# A helical minibinder against the sigma factor YlaC

Target, RNA polymerase sigma factor YlaC from Bacillales: MTNVRETISEWFYLYSNDVYNFLVYYTCTTDVEDLVQEVFIKAGRGLHSYKNQASPKTWLFTIARNTAIDEARKKETKISKNSTTFDERFWEQQTSANPEHILLKNEEQKELYLTISRLKRKFREVMILRGIQGLSVRETAQILNCKETEVRTNYHRAIKALRQQISEEDLK

Starting minibinder, 64 residues: LETEPYKEFKKMFNKQMDEYEEIESKLDKSSEESKKEYKRKSKKLFKDFFKKLREWRARVAASQ

Modelled complex:
Amino acid sequence: MTNVRETISEWFYLYSNDVYNFLVYYTCTTDVEDLVQEVFIKAGRGLHSYKNQASPKTWLFTIARNTAIDEARKKETKISKNSTTFDERFWEQQTSANPEHILLKNEEQKELYLTISRLKRKFREVMILRGIQGLSVRETAQILNCKETEVRTNYHRAIKALRQQISEEDLK
Amino acid sequence: LETEPYKEFKKMFNKQMDEYEEIESKLDKSSEESKKEYKRKSKKLFKDFFKKLREWRARVAASQ
């Protein structure tokens, strides 16, 4: 029997940056260390139920998405309308002070992040999983708990929404 | 993976998990005061861990 602590230690070593990056894009904030922590604690608690039907990365993203949704609901209950909006100054401060965020340091990735943050959540999720993380349609459908056709449709719509956002910025 | 960087990481991670389990063992779910203390301590523990993790990653990268 595989030791739970050994498995989670290995998965944290291999995938914690991917989980961190997913949560940053999904929540539109870089203050996500406690969410990453919660993901891996939940993964450890649920490991005996994990049937190897998905890759570890896919399963961790499912947990991460559910954790972020639960966190957003708690904030809506307590704090009404002050939604988190990505602040360009906060981004610069976080990426320069935190080297493990290096993939968010690139000017192209910073602009992509800002543009993605303006998408509706359902387009944002599919763009993160398909476009940034490079997951398959099947893996994405498993994480989002939806049909593959919905993933394809929403990815297409997410790309169109990004193109519209970029064109509007060019006109300004 | 039995590389030296992973062995070092594993020691650091296991110490982290031992400290977390100690904090969790003191949680009384029927007490709001206990739940606040649990959240405060666990958040600080994991923030400190991520700081150590960043430093460790920098050391590993520099040794390349």

The binder's two helices lie against a helical surface of the target that spans Arg5 to Asn17 and Glu33 to Arg45. All structures and binding effects here are computed estimates that await experimental testing. Each step makes substitutions in the parent sequence, the best design so far.

## The face around target Phe12 and Tyr13

Step 1 changes binder Tyr6 to Asn and Arg54 to Lys. Tyr6 hydrogen-bonds to target Ser9 and packs against Glu10 and Tyr13, while Arg54 rests on target Asn98. Predicted binding versus the parent sequence: far worse. Asn6 only grazes target Tyr13, Lys54 only grazes target Tyr20, and binder Phe9 loses contact with target Ser9. Losing the tyrosine ring is a plausible cause, but the substitutions are not tested separately.

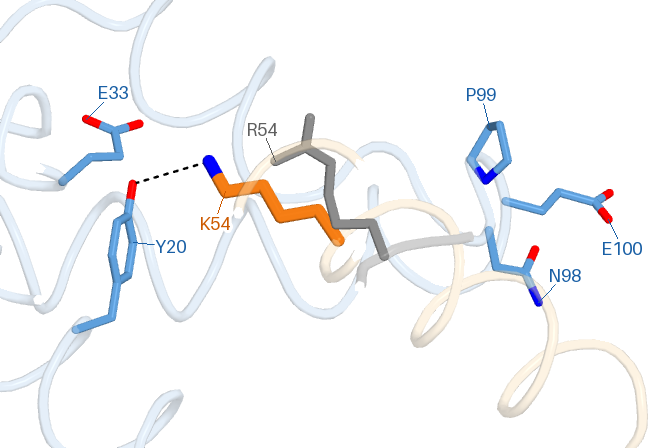
Binder Arg54 to Lys near target Tyr20, Glu33 and Asn98, with the old side chain gray, the new one orange and target residues blue. Throughout, dashed lines are the polar contacts of just the one model drawn; the text goes by what most predictions agree on, which may be fewer bonds.

Step 2 combines binder Phe9 to Arg with Tyr20 to His. Phe9 lies against target Ser9, Phe12 and Tyr13, and binder Tyr20 against target Ile41. The pair is likely to be highly detrimental to binding. No reliable bound arrangement emerges. Both substitutions put a more polar group against nonpolar surface, so either could be responsible.

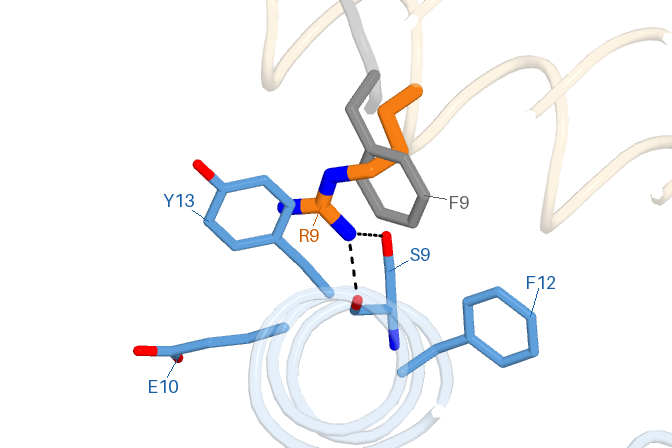
Binder Phe9 to Arg, with target Ser9, Glu10, Phe12 and Tyr13.

Step 3 changes binder Phe49 to Arg, removing a helix 2 ring that packs against target Phe12. In this variant, the modelled interaction is greatly weakened. The binder cannot be placed with confidence, probably because a charged group is a poor partner for that hydrophobic ring.

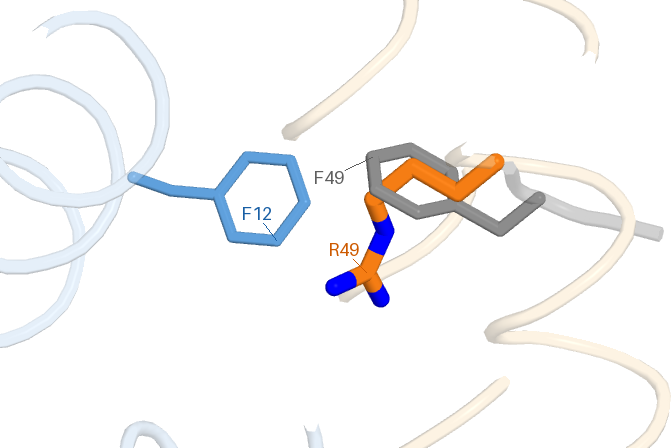
Binder Phe49 to Arg, with target Phe12.

Step 4 changes binder Phe50 to Lys. Phe50 contacts target Phe12, Glu33 and Val36. We would expect this variant to bind far more weakly than the parent sequence. Its placement is again uncertain. Lysine could in principle pair with Glu33, but covering Phe12 and Val36 seems to matter more. The starting design remains the parent sequence.

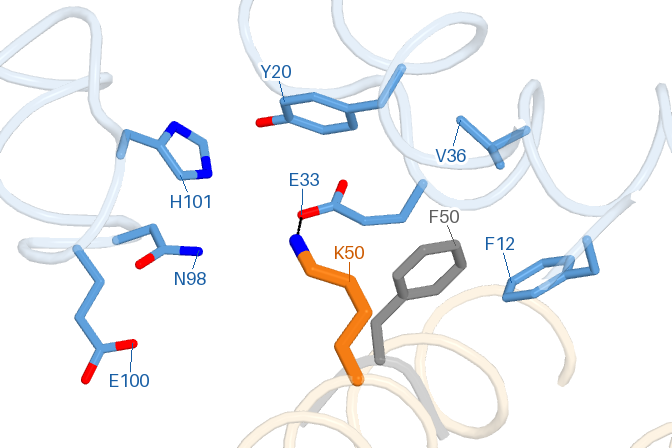
Binder Phe50 to Lys, with target residues including Phe12, Glu33 and Val36.

## Helix 2 beside target Asp34, and contacts across the site

Step 5 changes binder Phe46 to Arg, at a helix 2 position that leans on target Gln37. Predicted binding versus the parent sequence: worse. Arg46 packs against target Asp34 and Gln37 and forms a salt bridge with Asp34, so the contacts alone do not explain the loss. Binder Lys43 already pairs with Asp34, and another long, positive side chain may add more repulsion than benefit.

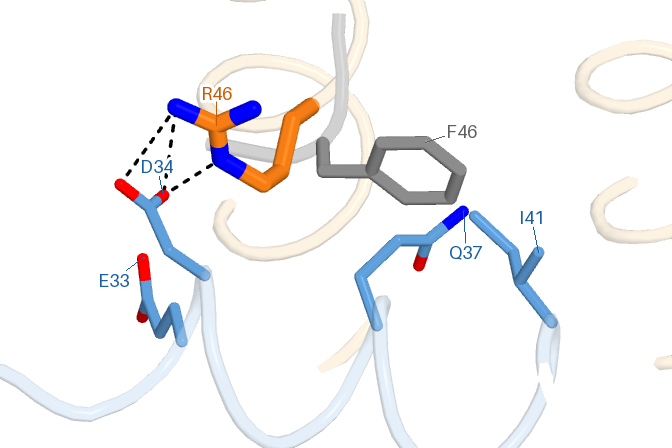
Binder Phe46 to Arg, with target Glu33, Asp34, Gln37 and Ile41.

Step 6 changes the same Phe46 to Asn, again replacing the ring beside target Gln37. This substitution is likely to benefit binding. Asn46 still packs against Gln37 and adds hydrogen bonds to target Asp34 and the backbone of Glu33. A compact, uncharged polar group appears to suit this polar patch better than a phenyl ring. The variant becomes the parent sequence.

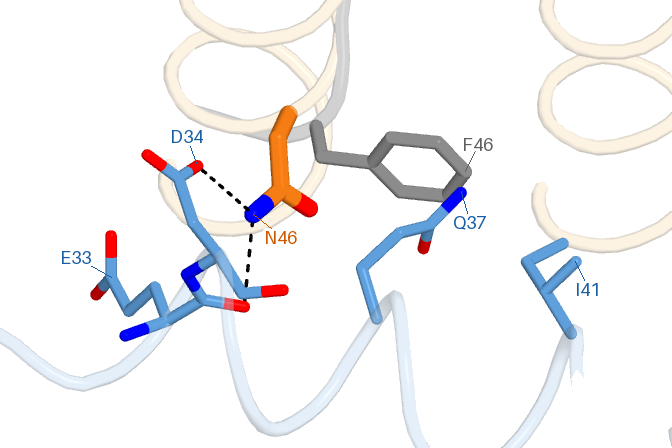
Binder Phe46 to Asn, with target Glu33, Asp34, Gln37 and Ile41.

Step 7 changes binder Phe13 to Leu on helix 1, where the ring sits against target Ile8, Ser9 and Phe12. In this variant, the predicted interaction is much weaker. Leu13 keeps Ser9 and Phe12 but no longer reaches Ile8, which binder Met17 now touches. Hydrophobicity alone seems insufficient here, and the size and flat shape of the ring probably count.

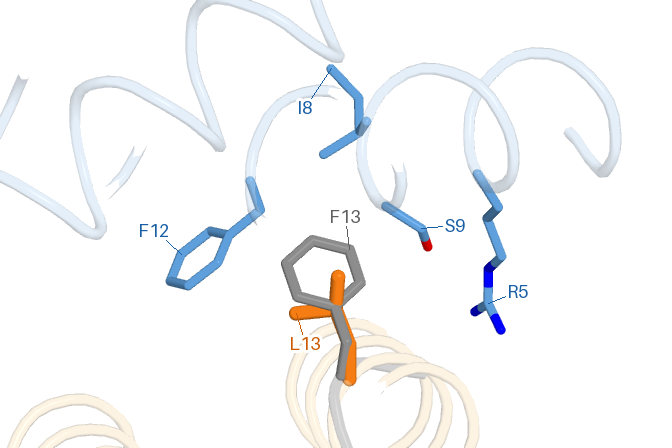
Binder Phe13 to Leu, with target Arg5, Ile8, Ser9 and Phe12.

Step 8 changes binder Asn46 to Pro, replacing the residue that hydrogen-bonds to target Glu33 and Asp34 and contacts Gln37. We would expect binding far below that of the parent sequence. Pro46 merely brushes Glu33, and the binder shifts. Its Phe13 leaves target Ser9 and Phe12, and its Phe9 trades target Tyr13 for Phe40. Proline lacks a backbone NH and may distort helix 2, which would explain such distant effects.

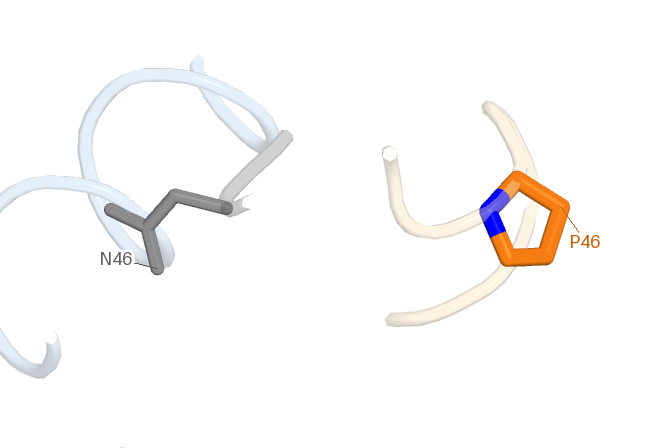
Binder Asn46 to Pro, with the old binder laid onto the new pose and no target residue close enough to draw.

Step 9 pairs binder Glu21 to Asp with Asn46 to Thr. Glu21 forms a salt bridge with target Arg5, and Asn46 holds its hydrogen bonds to target Glu33 and Asp34. Predicted binding versus the parent sequence: about equivalent. Asp21 keeps the salt bridge, while Thr46 packs against Glu33 and Asp34 without hydrogen bonding. Unless the substitutions offset each other, those particular bonds are not essential. The parent sequence is unchanged.

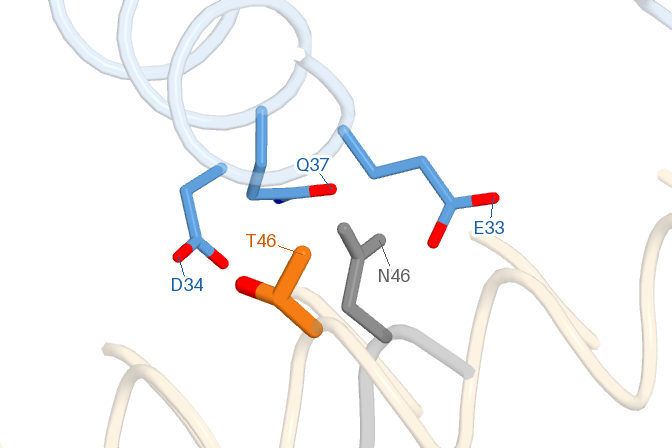
Binder Asn46 to Thr, with target Glu33, Asp34 and Gln37.

Step 10 changes binder Asn46 to His, at that same polar patch, and Arg57 to Lys, where the arginine hydrogen-bonds to target Ser16. Together they are likely to be roughly neutral for binding. His46 hydrogen-bonds to target Asp34 and packs against it and Gln37, and Lys57 bonds to target Asn17 instead of Ser16. Each position seems to find a comparable polar contact. Neither substitution is carried forward.

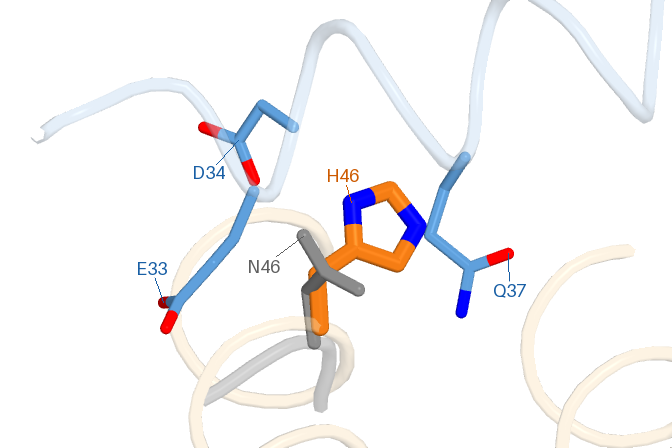
Binder Asn46 to His, with the old binder laid onto the new pose, beside target Glu33, Asp34 and Gln37.

## The flank from target Gln37 to Arg45, and positions on helix 2

Step 11 changes binder Gln16 to Lys, on helix 1, where the glutamine makes only glancing contact with target Gln37. In this variant, the computed interaction is strengthened. Lys16 hydrogen-bonds to Gln37, probably because its longer chain brings a donor within reach. It joins Asn46 in the parent sequence.

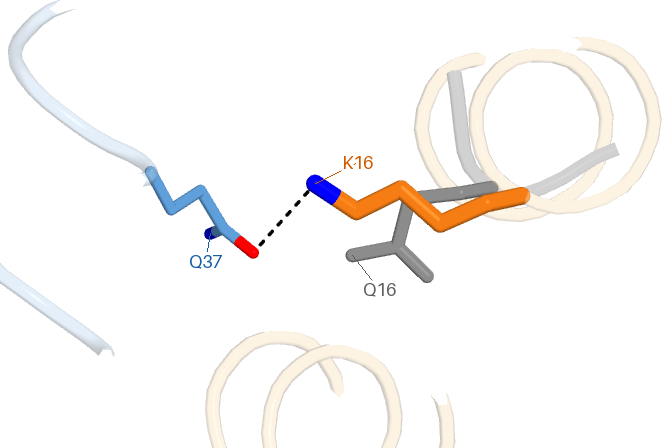
Binder Gln16 to Lys, with target Gln37.

Step 12 combines binder Tyr20 to Trp with Phe49 to Met. The old rings rest on target Ile41 and Phe12, respectively. We would expect much weaker binding than with the parent sequence. The variant has no dependable placement, although both new residues are hydrophobic. Tryptophan may be too bulky, or methionine may fit Phe12 less well than a ring does. This step cannot tell them apart.

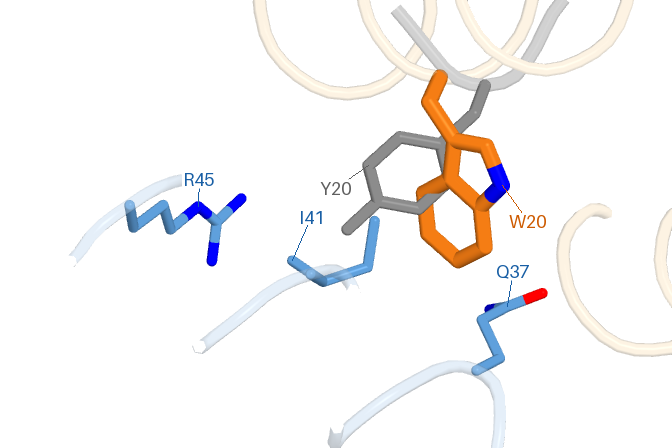
Binder Tyr20 to Trp, with the variant laid onto the earlier design's pose, beside target Gln37, Ile41 and Arg45.

Step 13 changes binder Asp48 to Asn, at a helix 2 position with no consistent target contact. Predicted binding versus the parent sequence: far worse. The bound arrangement becomes uncertain, which the contacts do not explain. An effect on the binder's own fold or net charge is possible but speculative.

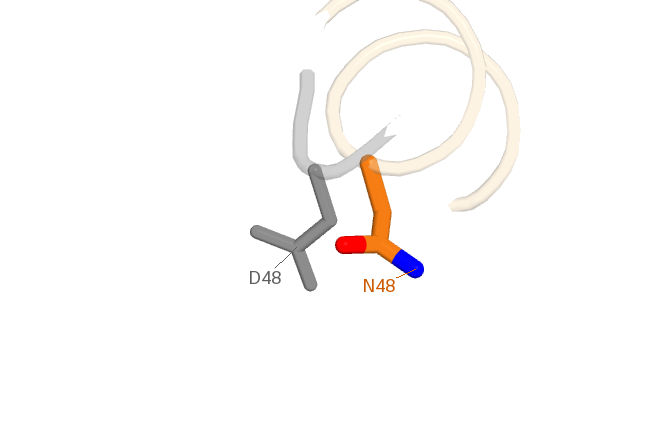
Binder Asp48 to Asn, with no target residue close enough to draw.

Step 14 changes binder Glu24 to Lys, replacing the helix 1 partner in a salt bridge with target Arg45. This substitution is likely to harm binding severely. No trustworthy complex is obtained. The charge reversal presumably turns attraction to Arg45 into repulsion.

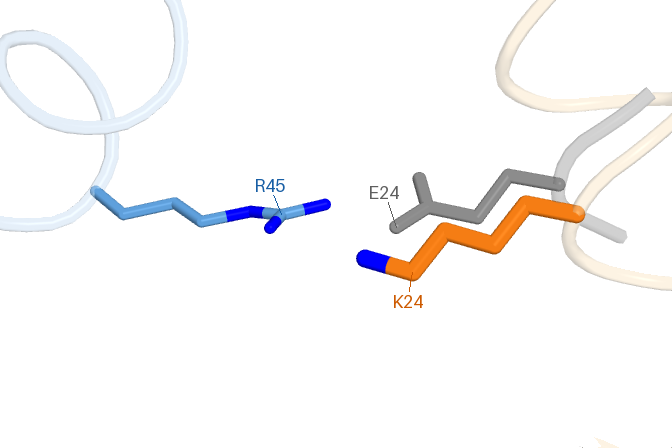
Binder Glu24 to Lys, with the variant laid onto the earlier design's pose, beside target Arg45.

Step 15 pairs binder Glu24 to Pro with Phe49 to Tyr, altering the partners of target Arg45 and Phe12. In this variant, the modelled interaction is sharply weakened. Pro24 has no lasting target contact, while Tyr49 still packs against Phe12. The lost salt bridge and a proline within helix 1 are the more obvious suspects, though the added hydroxyl may also carry a cost.

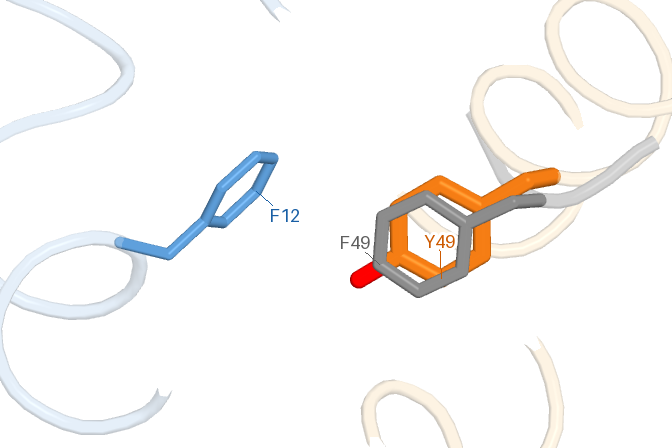
Binder Phe49 to Tyr, with target Phe12.

Step 16 changes binder Tyr20 to Pro, replacing the ring on target Ile41. We would expect binding to fall far short of the parent sequence's. The model cannot settle on a complex. Proline probably both uncovers Ile41 and disrupts helix 1, so this says little about how other side chains would fit.

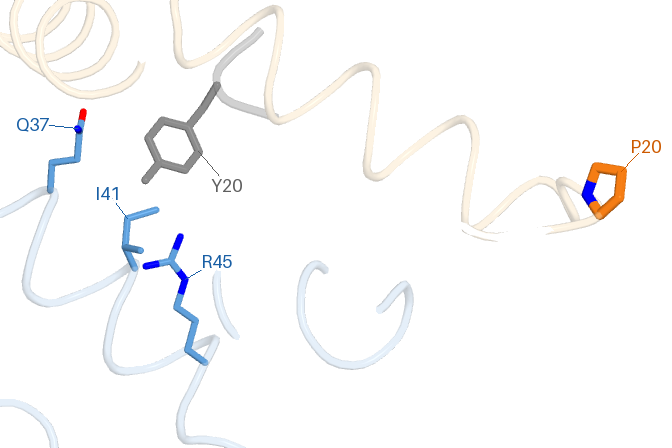
Binder Tyr20 to Pro, with the variant laid onto the earlier design's pose, beside target Gln37, Ile41 and Arg45.

Step 17 changes binder Glu24 to Asp and Trp56 to His. Glu24 pairs with target Arg45, and Trp56 packs against target Tyr13. Predicted binding versus the parent sequence: better. Asp24 keeps the salt bridge, while His56 only skims Tyr13. Elsewhere, binder Tyr6 gains a hydrogen bond to the backbone of target Glu10, and binder Asn14 now packs against target Arg5. The smaller side chains may let helix 1 seat more closely, but neither can be credited alone. Both are kept.

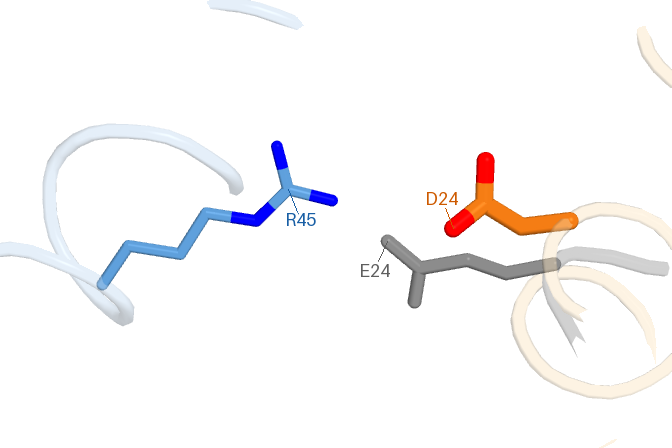
Binder Glu24 to Asp, with target Arg45.

## The interface as a whole

The best design comes from step 17 and carries Gln16 to Lys, Glu24 to Asp, Phe46 to Asn and Trp56 to His. Its predicted binding is far better than that of the starting design, and its interface is modelled with confidence.

Final sequence: LETEPYKEFKKMFNKKMDEYEEIDSKLDKSSEESKKEYKRKSKKLNKDFFKKLREHRARVAASQ

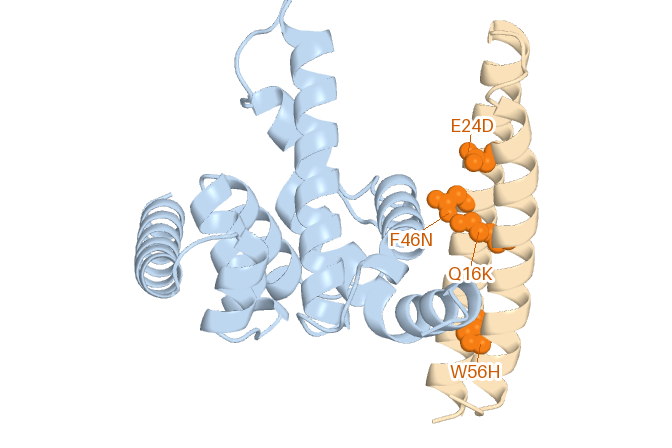
The final complex, with the target pale blue, the binder pale orange and side chains that differ from the start as orange spheres.

The predictions favor an aromatic cluster around target Phe12, built from binder Phe9, Phe13, Phe49 and Phe50 and supported by Leu53. Single substitutions make the case for positions 13, 49 and 50. Binder Tyr6, on target Tyr13, and binder Tyr20, on target Ile41, also look worth keeping, although they and Phe9 are replaced only in pairs or by proline.

Around this cluster, the predictions favor matched polar groups. Binder position 46 suits a modest, uncharged polar side chain facing target Glu33 and Asp34, with Asn the best supported and Thr and His tolerated in paired substitutions. Lysine at binder position 16 reaches target Gln37. Acids at binder positions 18 and 21 meet target Arg5, and an acid at 24 meets target Arg45.

The predictions argue against charged residues in the aromatic cluster, shrinking binder Phe13, arginine at 46, a positive charge opposite target Arg45, and proline within either helix. They also favor retaining binder Asp48, despite its lack of a steady contact with the target.